How can a small binder cover the greasy side chains of a helical surface while satisfying the charged groups around them? That is the problem posed by this target, a four-helix bundle protein, whose site mixes alanine, leucine, valine, isoleucine and methionine with arginines and acidic residues.

Target sequence: MGGVYERTRKVSEFEFYNTAIRIRVEVNRLMASPAVVPKAYRLLNAVPTVETARAIVYNINRADQFYPNSAANVLERRKYLSLAIADCEQLCQDMQCLIDIGLPVNVGKFEAVVSMIEQEIALLKGARKNVRIVGKRSAEEMLADAEAEVERIRAL

Starting binder, 68 residues in three helices: SLLARKRHEANLALFDAQAHIARDPGLSDDEATEEIFDLLDDYQEALAAGTPQAFEDFIGIAERVRAR

All structures and outcomes here are computed predictions, not laboratory measurements. Each trial makes substitutions in the reference, the best design so far. Target residues are marked as such, and all others belong to the binder.

## Trial 1

What does F15A do in helix 1?

Result: Predicted affinity decreases sharply, so the reference stands. F15 rests against target A71, A72, L75, E149 and I153, spanning two helices. With alanine, the binder cannot be placed reliably, probably because a methyl group leaves that broad patch uncovered.

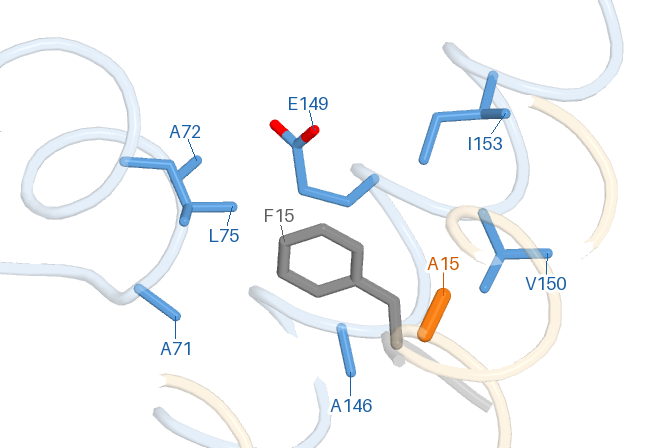
F15A near target A71, L75 and I153, with the old side chain gray, the new one orange and target residues blue. Each close-up shows one of several predicted models, with close polar atoms joined by dashes; some don't hold up in repeat predictions, and the text doesn't count them.

## Trial 2

How do L12Y and F15L in helix 1 fare with Y43R in helix 2?

Result: The variant scores far below the reference and is dropped. Originally L12 meets target V150, I153 and R154, while F15 and Y43 share target L75. No clear binding arrangement survives. Disrupted nonpolar packing is plausible, but no single substitution can be blamed.

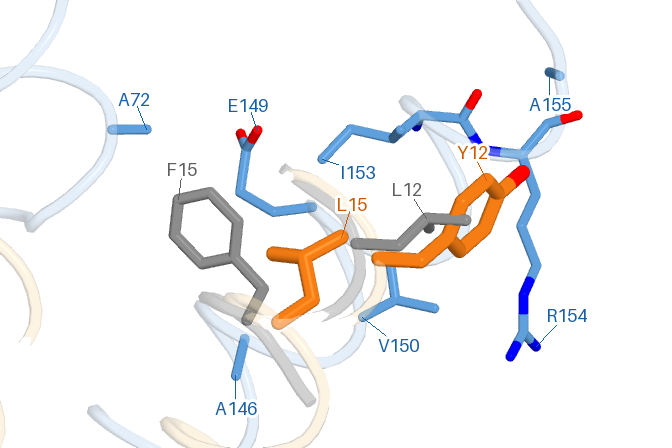
F15L and L12Y beside target A72, V150 and I153.

## Trial 3

What follows from D16K in helix 1, plus E34A and D41K in helix 2?

Result: The modelled interaction gets much weaker, and the reference stays. D41 has a salt bridge to target R78, while D16 and E34 graze target R154 and R132, respectively. The variant's placement is uncertain. Removing acids and adding lysines near arginines may turn attraction into repulsion.

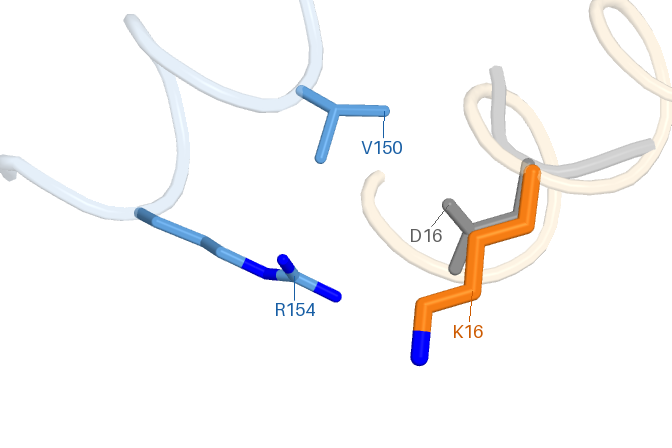
D16K near target V150 and R154.

## Trial 4

What happens with R23M in helix 1 and D29R and L40S in helix 2?

Result: The set is computed to be very unfavorable and is discarded. In the reference, R23 pairs with target E147, D29 hydrogen-bonds to the backbone of target A139, and L40 nestles against target A71, V74 and L75. The variant finds no convincing fit, perhaps because charge pairing and hydrophobic cover change together.

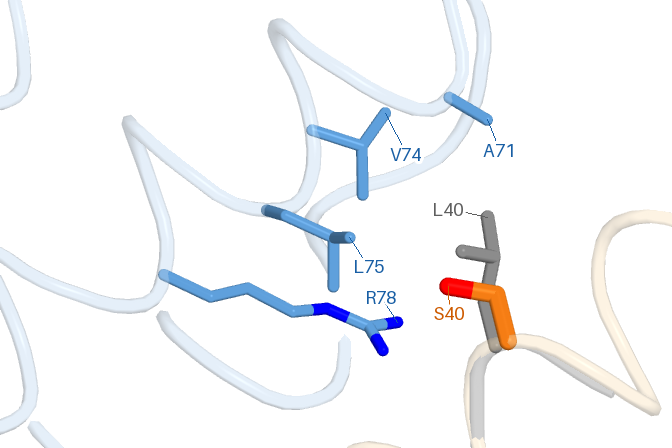
L40S facing target A71, V74, L75 and R78.

## Trial 5

Does R66M in helix 3 matter?

Result: It is predicted to destabilize the complex greatly and is not kept. R66 has no consistent target contact, yet the binder loses its defined position. The contacts do not explain this, which warrants caution in interpreting similar losses from the starting design.

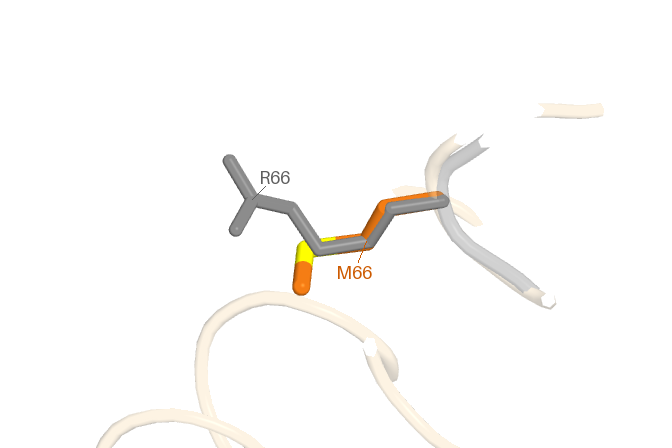
R66M, with no target residue close enough to draw.

## Trial 6

What about D16Q in helix 1 with F37K and L40A in helix 2?

Result: Predicted affinity decreases steeply, leaving the reference unchanged. D16 only brushes the target, but F37 lies against target R132 and I133, and L40 covers the patch around target V74. The variant has no reliable placement, possibly through lost packing or a lysine facing arginine.

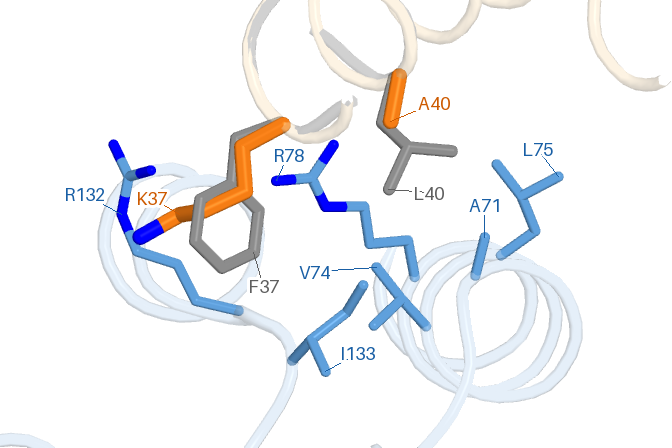
L40A and F37K near target V74, L75, R132 and I133.

## Trial 7

How do H8F and A19W in helix 1 combine with T33L in helix 2?

Result: They score far below the reference and are set aside. H8 touches target I153, A19 skims target L143 and A146, and T33 skims target R137 and M142. The larger replacements may crowd the interface, but the variant's geometry is too uncertain to tell.

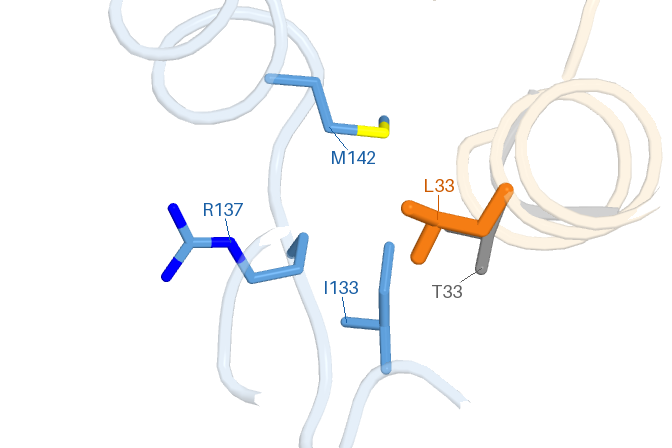
T33L beside target I133, R137 and M142.

## Trial 8

What comes of R7Q in helix 1 and A62V in helix 3?

Result: The pair is computed to be favorable, making this the new reference. Neither position holds a lasting target contact before or after, so the contacts offer no explanation.

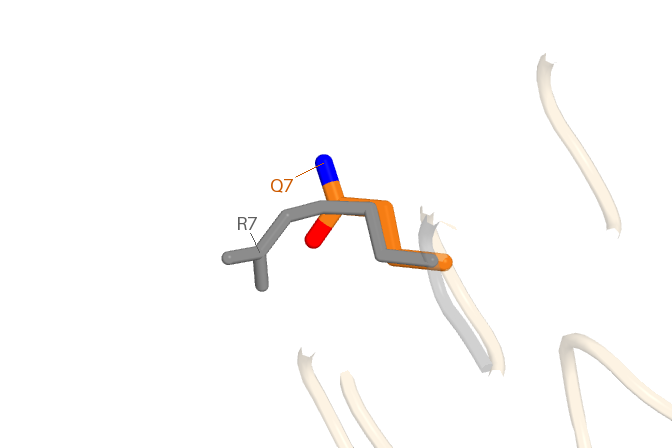
R7Q, with no target residue within drawing range.

## Trial 9

What is the effect of N11E and D16E in helix 1 with A48D in helix 2?

Result: The modelled interaction gets stronger, and all three carry forward. E11 keeps the contact with target I153 and adds a salt bridge to target R152. E16 pairs with target R154, which the shorter aspartate scarcely reaches. D48 pairs with target R128 from a previously unengaged position, and Q44 also settles against that arginine. Charge complementarity probably helps, although the individual contributions are unresolved.

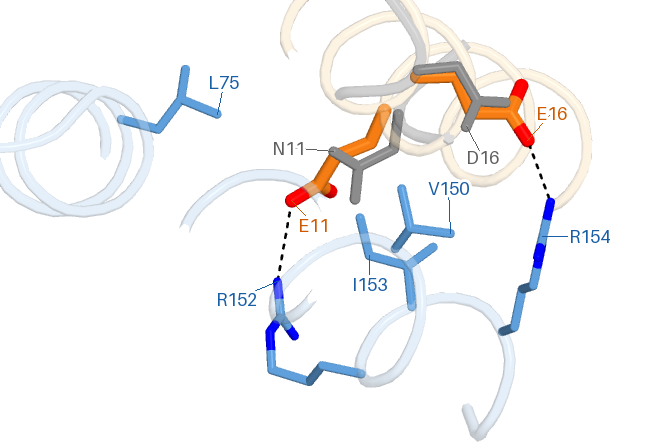
N11E and D16E near target R152, I153 and R154.

## Trial 10

Where do R23H in helix 1 and I36W and Y43I in helix 2 lead?

Result: Predicted affinity decreases greatly, and the reference holds. Beforehand, R23 pairs with target E147, I36 meets target M142, and Y43 meets target L75. Afterward, no dependable arrangement emerges. A lost salt bridge or a poorly fitting tryptophan could contribute.

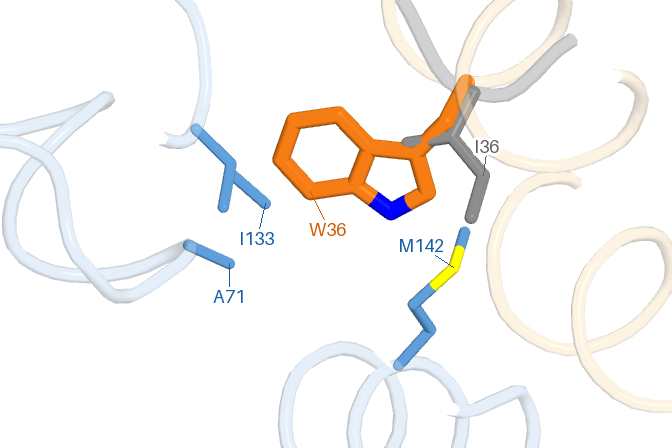
I36W among target A71, I133 and M142.

## Trial 11

How does helix 1 respond to H8R, E16M and A22Y?

Result: The combination is computed to be strongly unfavorable and is dropped. R8 reaches target L156 but lacks histidine's hydrogen bond to the backbone of target I153. M16 trades the salt bridge with target R154 for contact with target V150. Y22 extends beyond target M142 and L143 to target A139, while D29 and A32 lose contacts nearby. The added packing apparently cannot repay these losses.

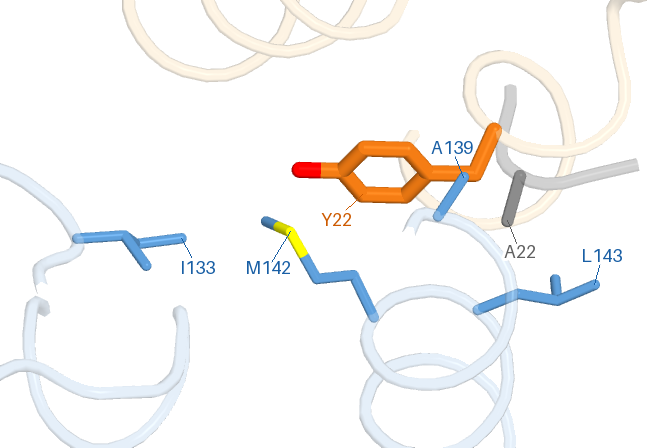
A22Y near target A139, M142 and L143.

## Trial 12

What do D41G and Y43R do in helix 2?

Result: The modelled interaction gets far weaker, so neither is retained. D41 normally pairs with target R78 and Y43 leans on target L75, but the variant has no well-defined bound position. Glycine removes the charge and may loosen the helix, while arginine may suit the leucine poorly.

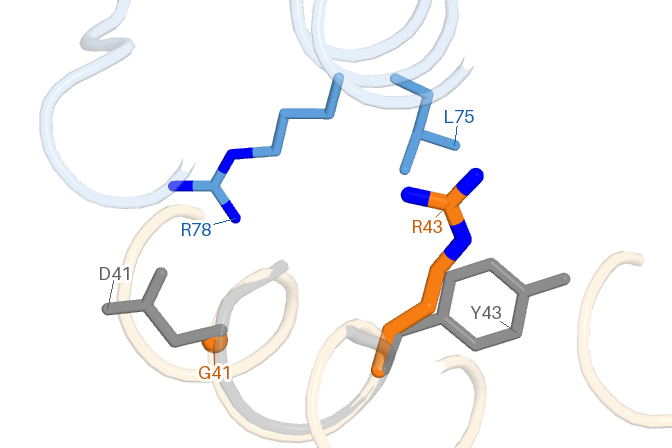
Y43R and D41G beside target L75 and R78.

## Trial 13

What does L40A in helix 2 do alone?

Result: It scores far below the reference and is rejected. Leucine covers target A71, V74 and L75, whereas alanine merely grazes target R78. E16 gains contact with target V150, but F15 loses target A72 and Q18 loses target M142 and A146. This suggests that the bulk of L40 helps seat helix 1 as well.

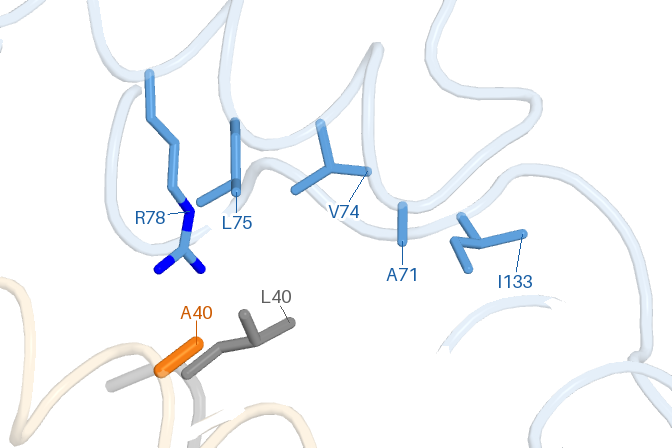
L40A opposite target A71, V74, L75 and R78.

## Trial 14

How does A19L fare in helix 1?

Result: Predicted affinity decreases, and alanine stays. A19 lightly touches target L143 and A146, while leucine presses against target A146, E147 and V150, and H8 gains target L156. The added contacts do not explain the decline, though a small residue may let the helices sit together more comfortably.

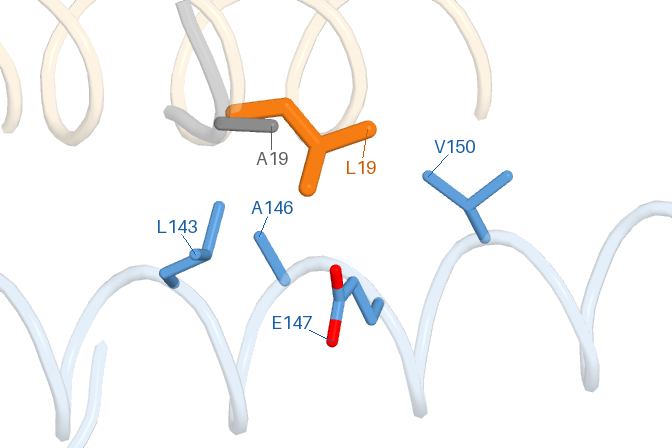
A19L near target L143, A146, E147 and V150.

## Trial 15

What changes with D29I in helix 2?

Result: The variant scores about level with the reference and is not adopted. Isoleucine keeps contact with target S138, gives up the hydrogen bond to the backbone of target A139, and meets target R137 and M142. New packing may offset the lost bond.

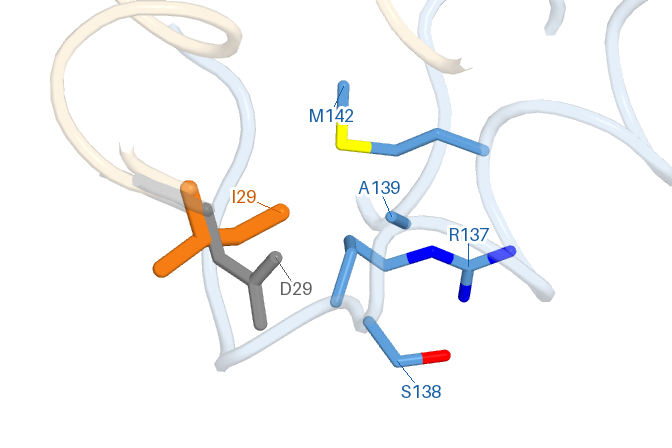
D29I beside target R137, S138, A139 and M142.

## Trial 16

What is the effect of F37Q in helix 2?

Result: It is predicted to stabilize the complex and joins the reference. Glutamine lies against target R132, as phenylalanine does, and also hydrogen-bonds to the backbone of target I133. Elsewhere, L40 gains target I133, H8 gains target L156, and D41 forms a salt bridge with target R132. An amide seems to suit this loop because it can engage backbone groups that a phenyl ring cannot.

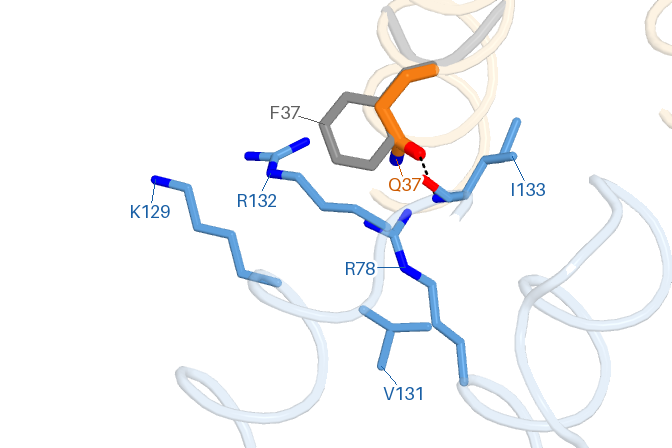
F37Q near target V131, R132 and I133.

## Trial 17

How does F15W in helix 1 compare?

Result: Predicted affinity is essentially unchanged, and phenylalanine remains. Tryptophan covers the same target residues, A71, A72, L75, E149 and I153. However, H8 loses its hydrogen bond to target I153, L12 parts from target R154, and L40 from target L75. Either aromatic ring appears able to fill this patch.

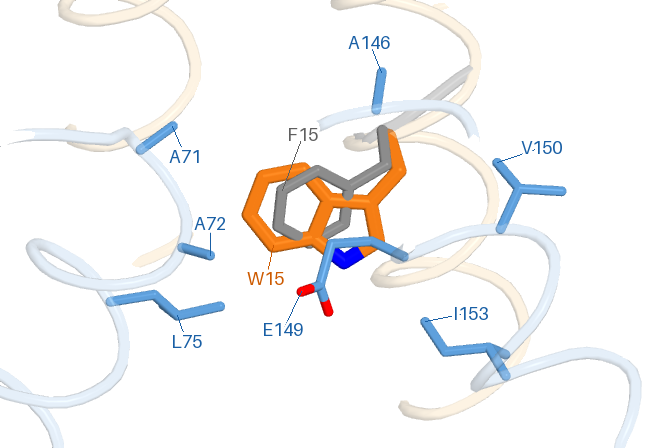
F15W among target A71, A72, L75, E149 and I153.

## Trial 18

What happens with Q18T in helix 1 and T33I and Q37W in helix 2?

Result: The modelled interaction gets much weaker, and the reference is retained. T18 still touches target A146 but lacks glutamine's hydrogen bond to the backbone of target M142. Position 33 shifts from target I133 to target R137 and M142, and W37 bonds to the backbone of target V131 instead of target I133. L40 loses target L75 and I133, and E34 replaces D41 as the partner of target R132. New contacts from E16 to target V150 and Q44 to target S82 apparently fail to compensate, and no substitution can be singled out.

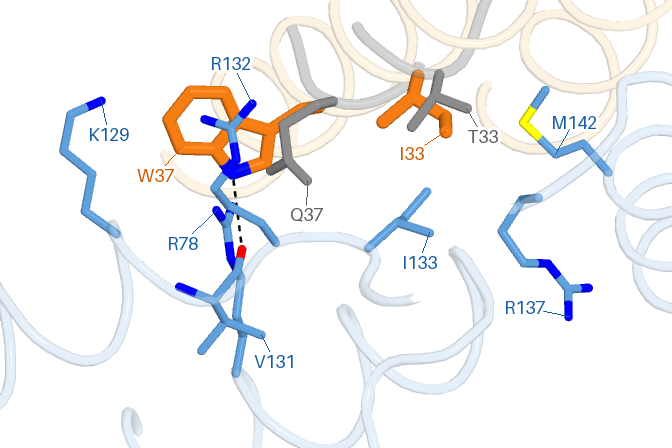
Q37W and T33I near target V131, R132, I133 and M142.

## What the predictions favor

The best design comes from trial 16. It carries R7Q, N11E, D16E, F37Q, A48D and A62V, scores far above the start, and has a confidently predicted interface.

Final binder: SLLARKQHEAELALFEAQAHIARDPGLSDDEATEEIQDLLDDYQEALDAGTPQAFEDFIGIVERVRAR

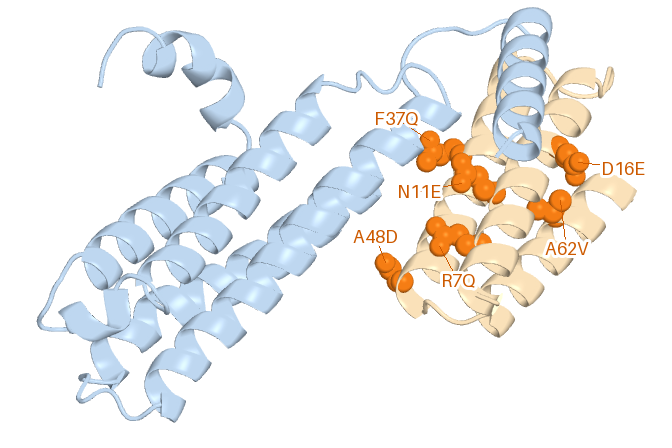
The final complex, with the target pale blue, the binder pale orange and side chains that differ from the start as orange spheres.

The predictions favor a hydrophobic center, with an aromatic residue at position 15 and leucine at 40 covering the patch around target A71 and L75. L12 and Y43 add packing, although neither is tested alone.

Around that center, they favor acids at 11, 16, 41 and 48 facing target R152, R154, R78 and R128, respectively, and R23 facing target E147. The evidence for these pairings comes from combined substitutions. Glutamine is preferred to phenylalanine at 37, where it bonds to the target's backbone, as H8 and Q18 do elsewhere. Position 29 accepts aspartate or isoleucine.

The predictions argue against alanine at 15 or 40, leucine at 19 and, for reasons the contacts leave open, methionine at 66. More tentatively, they discourage positive charges facing the target's arginines, and extra bulk that costs hydrogen bonds or salt bridges.